The target is an OmpR-like response regulator from Malacoplasma, possibly a single domain of it.

Target sequence: MKTNILFIYDISKTLDAIKLELDSELFVIDACNDFDTAKEKLSVLKYDIVILSYDNDNFNDAIAMIQLVRSKSVLIDIIAYSHFYNLENILNIYKAGSNDFILAPIEPKILKAKILSMSRKYEVLNSKYFNNIVKYGDFVVDRDANIVFLKNTQVDFTKKEYRIIRYLMKANGTPVSKAELQKAIWGYEDEKSKIVEVTISQIKKKLNNKYLKTVLKEGYILESK

Starting minibinder: MRVFLVKYIEGDKVYTFMAEVEDGKMKLSGKGAKNLSEEVRKRIFQLAEREPNPEAILLLRLN

A model of the two together, with the target as the first chain:
């Protein structure tokens, strides 16, 4: 789960310094050198924080960019920075929707502190898309969509097949008996029923007779590799 | 080769698929990738190229 940052028009080479300060496991930093490229990136990619600079020649374009970003979300944090102090221009930057203004040169550790302070809410907001991914050796499972990938190829399981796969993954190499699977997946125990064996056979076929093994007198095991 | 799980969001719909990236080329796998436009494919590739963590999940959201 990472906070996405867009840097636009880095007038003070702040980008390199902030990349050294920020943990790449928590942040993704993207950059561009003009507002037209920034518009393109914003049309496709989600950003949580936008950091833009301006000079006297492009102040009106900076205002338009801030307005564009704000039109996409009230939750996006916007930091504007410039070497040029002008009170009315700074007030218009805030009025356009910026959260902050920094007079350059920017101290990288202060910019880091501002970014960290802003990022806490985005970890919560973004978590709804990244929760419930399970990796089990060669398997990747999206628990929200009930999708299974094996070595990067989607395997189409029925609801019952999927529940068996997940149950065996949770057992993590410990055999699970027919009776336990029948109760856990179908909600009843019937020694005469072959429903577990039929379903296991269908799963084995879909896995090319790999990974899913029968352990004599103990039940079934799903190997991760 | 780098391999990413991708979540692509279009309105209220979420699509999940795999992206394999090697030597400036990308292969998408899974039912969620079946009908993606070239513009969306280009954006996924850009996300994958900039991602330093090979264990990362890529998120692409269009409104």
């Amino acid at each position: 789960m990472k906070t996405n940052i867009l840097f636009i028009y880095d007038i003070s080479k702040t980008l390199d310094a902030i990349k050294l300060e920020l943990d790449s496991e928590l942040f993704v930093i993207d950059a561009c050198n003009d507002f037209d490229t920034a518009k393109e990136k914003l049309s496709v990619l989600k950003y949580d924080i936008v950091i833009l600079s301006y000079d006297n020649d492009n102040f009106n374009d900076a205002i338009a960019m801030i307005q564009l970003v704000r039109s996409k979300s009230v939750l996006i944090d916007i930091i504007a920075y410039s070497h040029f102090y002008n009170l009315e221009n700074i007030l218009n930057i805030y009025k356009a929707g910026s959260n902050d203004f920094i007079l350059a040169p920017i101290e990288p550790k202060i910019l880091k502190a501002k970014i960290l302070s802003m990022s806490r809410k985005y970890e919560v907001l973004n978590s709804k898309y990244f929760n419930n991914i399970v990796k089990y050796g060669d398997f990747v499972v999206d628990r929200d969509a009930n999708i299974v990938f094996l070595k990067n190829t989607q395997v189409d399981f029925t609801k019952k097949e999927y529940r068996i796969i997940r149950y065996l993954m949770k057992a993590n190499g410990t055999p699970v008996s027919k009776a336990e699977l029948q109760k856990a997946i179908w909600g009843y125990e019937d020694e005469k029923s072959k429903i577990v064996e039929v379903t296991i056979s269908q799963i084995k076929k879909k896995l090319n007779n790999k990974y899913l093994k029968t352990v004599l007198k103990e039940g079934y095991i799903l190997e991760s590799k | 080769m780098r391999v990413f799980l991708v979540k692509y969001i279009e309105g209220d719909k979420v699509y999940t698929f795999m992206a394999e990236v090697e030597d400036g080329k990308m292969k998408l796998s899974g039912k969620g990738a079946k009908n993606l436009s070239e513009e969306v494919r280009k954006r996924i590739f850009q996300l994958a190229e900039r991602e330093p963590n090979p264990e990362a999940i890529l998120l692409l959201r269009l409104n």

All structures and effects on binding described here come from computer modelling, not from experiment.

## Variant 1

K31N/R43G/L47R/L59D leaves predicted binding about the same. In a binder loop, N31 trades the salt bridge to target D156 for a hydrogen bond and keeps its backbone bond to target Q154. Helix position 43 loses its salt bridge to target E40, but binder K42 forms one, so compensation may explain the tie. The starting design remains the parent.

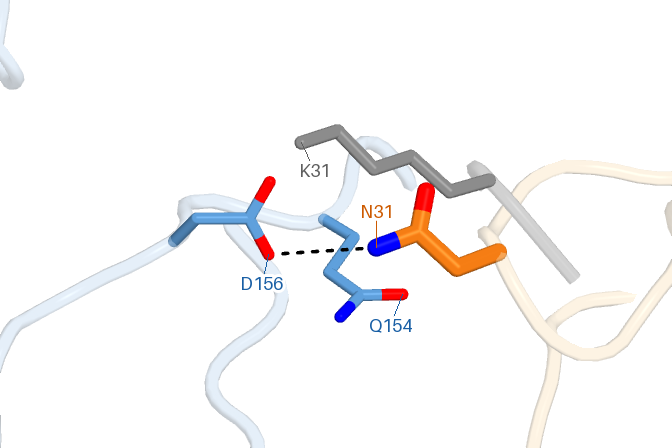
K31N beside target Q154 and D156, with the old side chain gray, the new one orange and target residues blue. Dashes in these pictures mark polar contacts in a single prediction; only those that persist from model to model count as bonds in the text.

## Variant 2

With M18I/R43E/N53S, predicted binding hardly changes. On the binder's second strand, I18 packs against target F149 and N152 as methionine did. The pose shifts, E43 only grazes target K72 and S73, and loop position 53 loses its hydrogen bond to target E25. Nothing is carried forward.

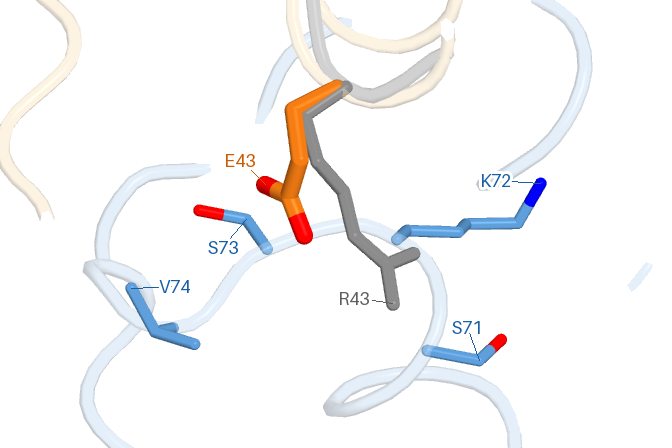
R43E near target K72 and S73, with the old binder laid onto the new pose.

## Variant 3

K7R/L47V/E51Y/L59F has no clear effect on predicted binding. In a shifted pose, R7 on the first strand pairs with target D144 as well as D142, while F59 on the fourth strand meets target L125. These gains may be offset by the loss of packing on target Y129 and of the salt bridge from binder E51 to target K2. The parent stays.

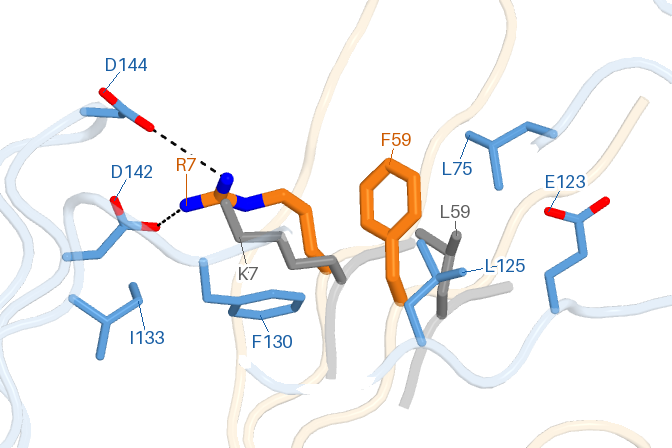
K7R and L59F with target L125, F130, D142 and D144, the old binder laid onto the new pose.

## Variant 4

K31R is predicted to bind about as well as the parent. Arginine preserves both the salt bridge to target D156 and the backbone hydrogen bond to target Q154, as expected of a swap that keeps the charge. Lysine is retained.

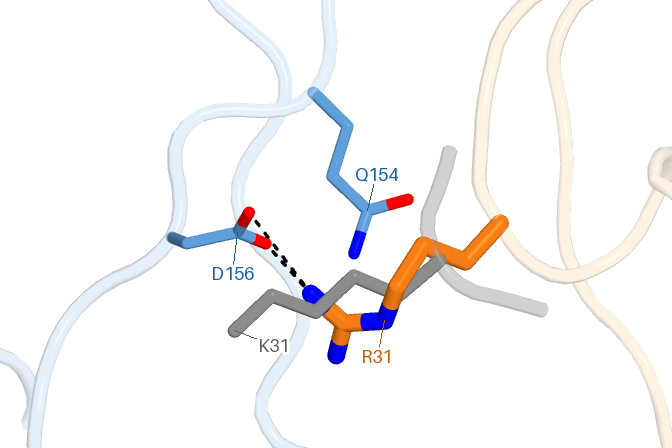
K31R with target Q154 and D156.

## Variant 5

Predicted binding is essentially unchanged by E20Q. The neutral amide on the second strand rests against target N152, which glutamate only brushed. That extra contact appears to count for little, and E20 stays.

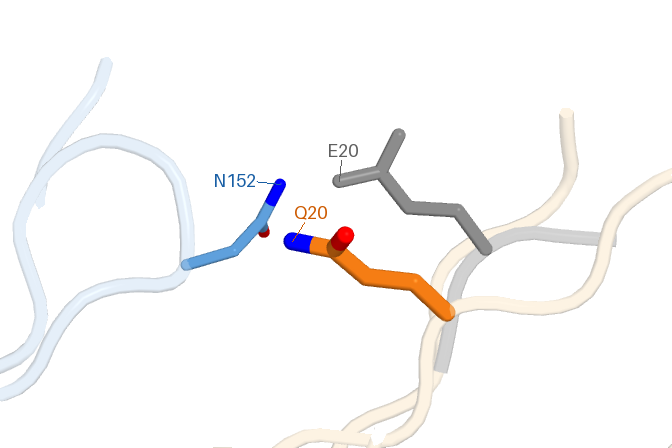
E20Q with target N152.

## Variant 6

L5K/F17A/M18F/L60R is predicted to weaken binding, and the model cannot place the variant reliably. In the parent, the strand residues L5 and L60 cover hydrophobic side chains: target I133 and F149 for the first, target L45 for the second. Putting a charge at position 5 is one plausible cause, though no substitution is isolated. The set is dropped.

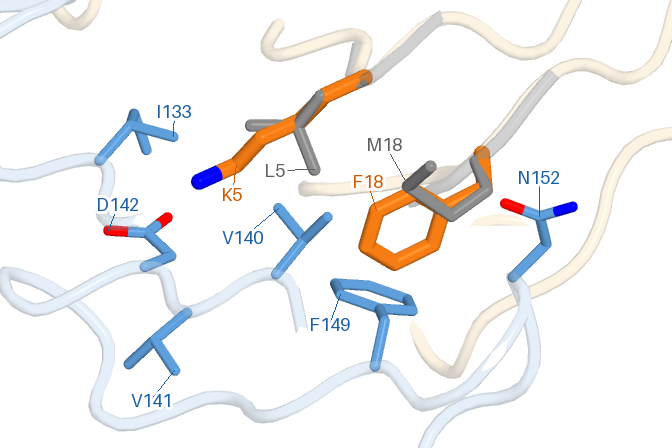
L5K and M18F near target I133, V140 and F149, with the variant laid onto the earlier design's pose.

## Variant 7

P52S/E55F/A56D is predicted to strengthen binding greatly. All three positions lie in the loop before the binder's fourth strand. S52 just reaches target K2, position 55 gives up its salt bridge to target K135, and neither F55 nor D56 holds a steady contact. Elsewhere, binder E20 gains a hydrogen bond to target N152, but the contacts do not explain so large a gain. This variant becomes the parent.

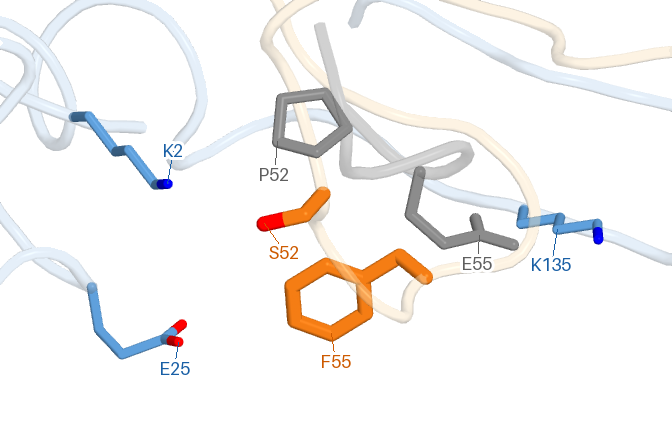
P52S and E55F with target K2, E25 and K135.

## Variant 8

R43E, this time alone, gives stronger predicted binding and is kept. The helix arginine packed on target V44, whereas glutamate forms a salt bridge with target K46. The pose shifts: binder T16 moves from target D142 to I147, and binder E51 makes a backbone hydrogen bond with target K2.

In this new parent, binder F55 lies against target L75, Y122 and L125, and binder D56 also pairs with target K46. R43E was part of the neutral variant 2, so its benefit may depend on the altered loop.

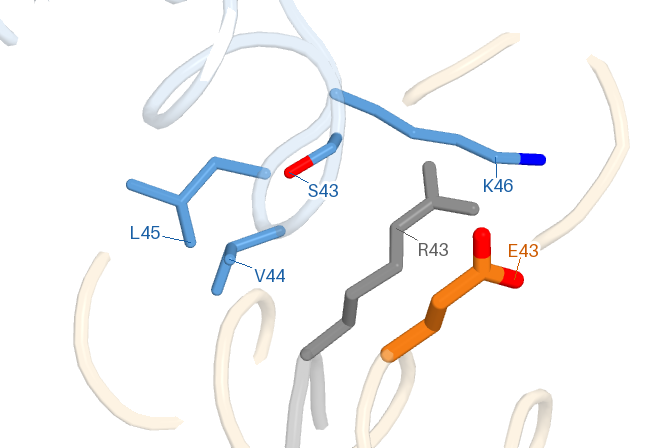
R43E with target V44, L45 and K46.

## Variant 9

Predicted binding is much weaker with M18I/F55E/L58F/L60K. Loop position 55 leaves the patch around target L75, Y122 and L125 and hydrogen-bonds to target S73 instead, and the salt bridge from binder D56 to target K46 disappears. On the fourth strand, F58 keeps leucine's partners, while K60 loses target I133. Replacing an aromatic ring with a charge at 55 is a likely cause, although the other substitutions may contribute. The parent is retained.

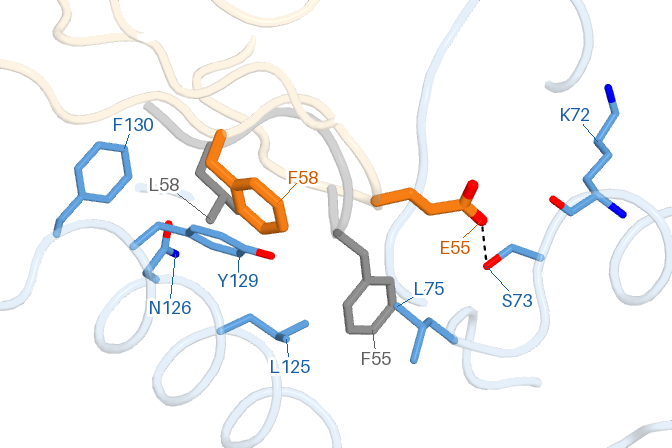
F55E and L58F with target S73, L75, L125, Y129 and F130.

## Variant 10

V3Q/S52K/L58Y is predicted to weaken binding sharply and is discarded. Q3 on the first strand no longer touches target N152, and K52 loses serine's hydrogen bond to target N4. Y58 adds target Y122 to its contacts, but the pose shifts, breaking the bonds from binder R50 to target D30 and from binder E51 to target K2. A long side chain at 52 may fit this loop poorly.

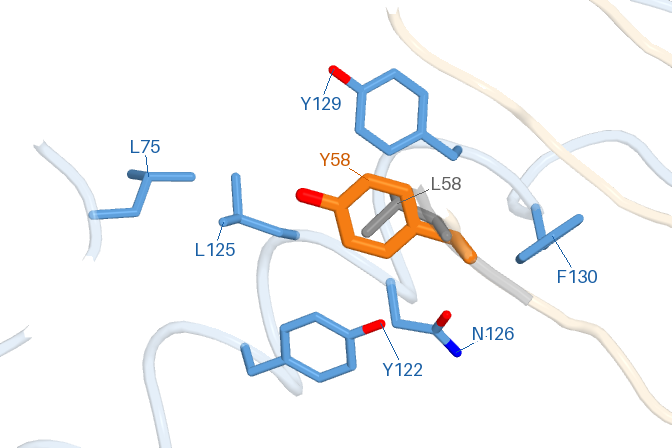
L58Y with target Y122, L125, Y129 and F130.

## Variant 11

N53S is predicted to strengthen binding and joins the parent. Serine still packs on target M1 but lacks asparagine's hydrogen bond to target N126. The contacts offer no explanation for the gain, though a smaller side chain may sit more easily in the loop.

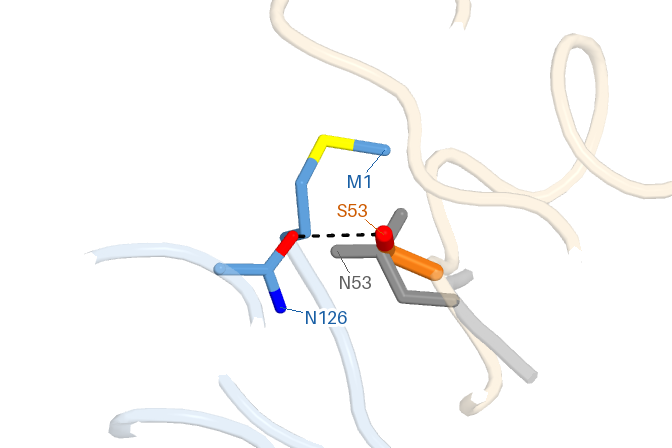
N53S with target M1 and N126.

## Variant 12

M18I/F55E/D56A makes predicted binding far weaker. E55 abandons target L75, I76, Y122 and L125 for a salt bridge with target K135, and A56 cannot pair with target K46. The pose shifts, and the loop loses contacts with target M1 and K2. The new ion pair appears to be a poor exchange for the old contacts, and the parent stands.

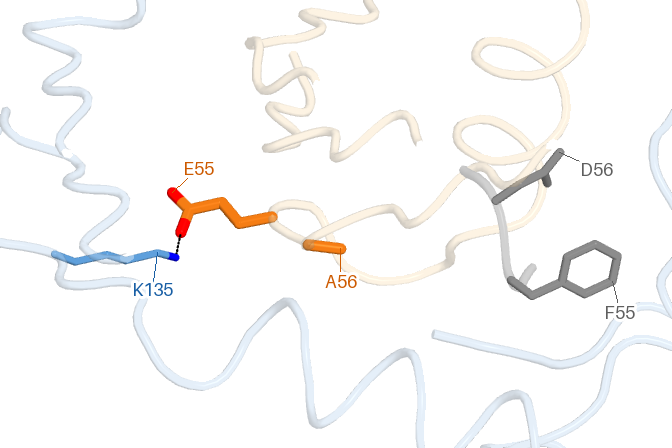
F55E and D56A with target K135, the old binder laid onto the new pose.

## Variant 13

For I9E/E43Q/S52Q/F55M, predicted binding falls steeply. E9 on the first strand adds a hydrogen bond to target Y129, but the pose shifts and positions 43, 52 and 55 all lose steady contact. Methionine is hydrophobic yet does not take over from phenylalanine here, which hints that the ring's shape matters. None of the four is kept.

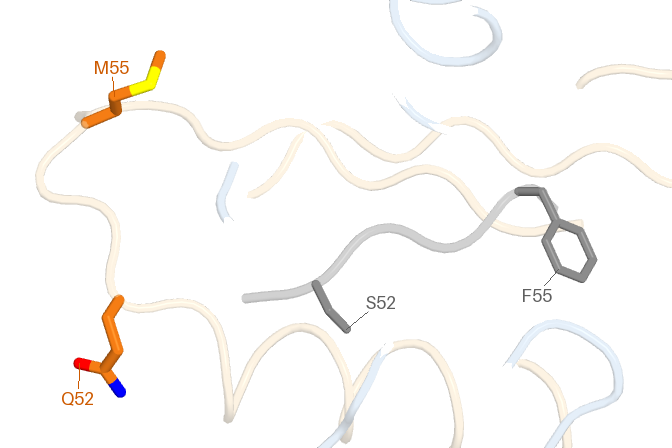
F55M and S52Q, with the old binder laid onto the new pose and no target residue near enough to draw.

## Variant 14

M18I/S52A/P54S/L60K gives stronger predicted binding and becomes the parent. A52 trades the hydrogen bond to target N4 for packing on target K2, while the backbone of binder S53 bonds to that asparagine instead. S54 stays against target K46, K60 stays against target F130, and I18 loses target V140.

The loop may settle better, but no single substitution can be credited. Since M18I and L60K are tolerated here, F55E looks more likely to underlie the losses in variants 9 and 12.

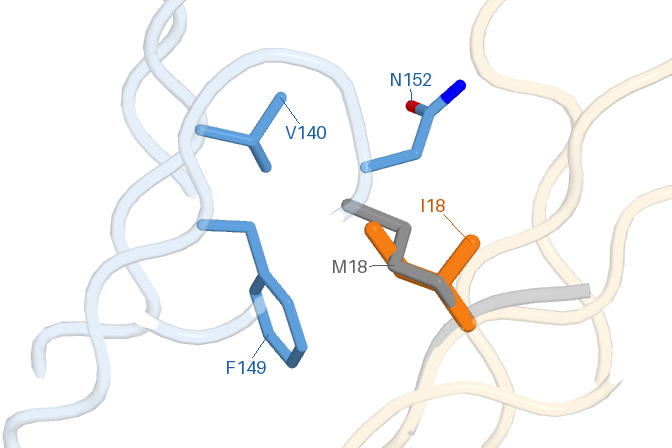
M18I with target V140, F149 and N152.

## Variant 15

L5Y/F17V/R50I/R61S is predicted to weaken binding severely, and no dependable pose emerges. In the parent, helix residue R50 forms a salt bridge with target D30 and a hydrogen bond with target N4, neither of which an isoleucine side chain can supply. Tyrosine may also crowd the space that binder L5 fills against target F130 and I133. The parent is unchanged.

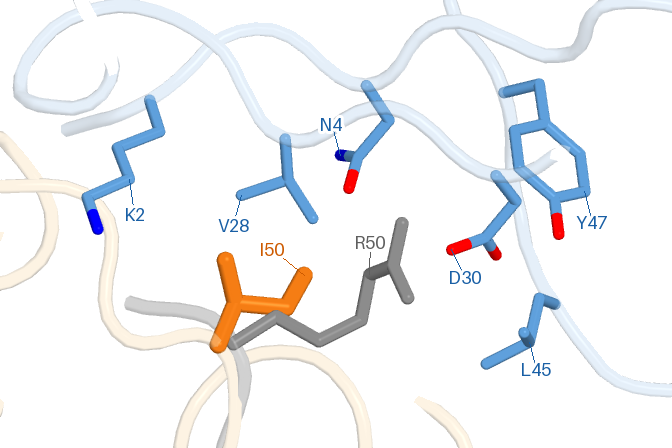
R50I near target N4, V28, D30 and L45, with the variant laid onto the earlier design's pose.

## Variant 16

Predicted binding is weaker with L62F. Near the binder's C-terminus, phenylalanine keeps leucine's backbone hydrogen bond to target K135 and its packing on target V140, and also reaches target I133. The added contact does not explain the loss, though the ring may be too bulky. L62 stays.

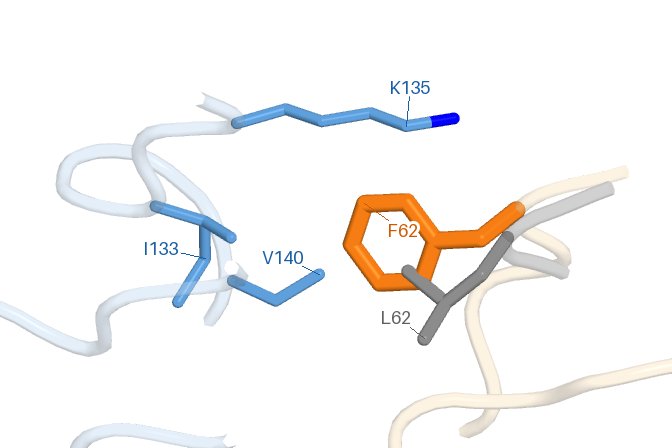
L62F with target I133, K135 and V140.

## Final design

The best design is variant 14, which carries M18I/R43E/P52A/N53S/P54S/E55F/A56D/L60K relative to the start. Its interface is modelled with confidence, and its predicted binding is far stronger than the starting design's.

Final sequence: MRVFLVKYIEGDKVYTFIAEVEDGKMKLSGKGAKNLSEEVRKEIFQLAEREASSFDILLKRLN

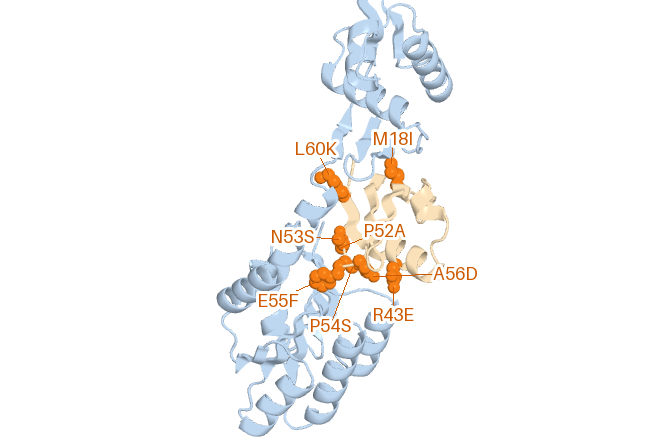
The final complex, with the target pale blue, the binder pale orange and side chains that differ from the start as orange spheres.

## What the target wants

The predictions favor hydrophobic packing from the binder's strands and the loop before its last strand. Binder F55 covers target L75, Y122 and L125, binder L5 and L58 cover the surface around target Y129, F130 and I133, and binder I18 meets target F149. At binder position 62, leucine is preferred to phenylalanine.

Complementary charges accompany this packing. Binder E43 and D56 pair with target K46, binder R50 with target D30, and binder K7 with target D142. Binder position 31, facing target D156, accepts lysine or arginine. Small residues at binder positions 52 to 54 appear to suit the approach to target M1, K2 and N4.

The predictions argue against replacing binder F55, removing the charges at 43, 50 or 56, lengthening the side chain at 52, and placing lysine or tyrosine at 5. Each of these changes came with other substitutions, so the individual warnings remain inferences.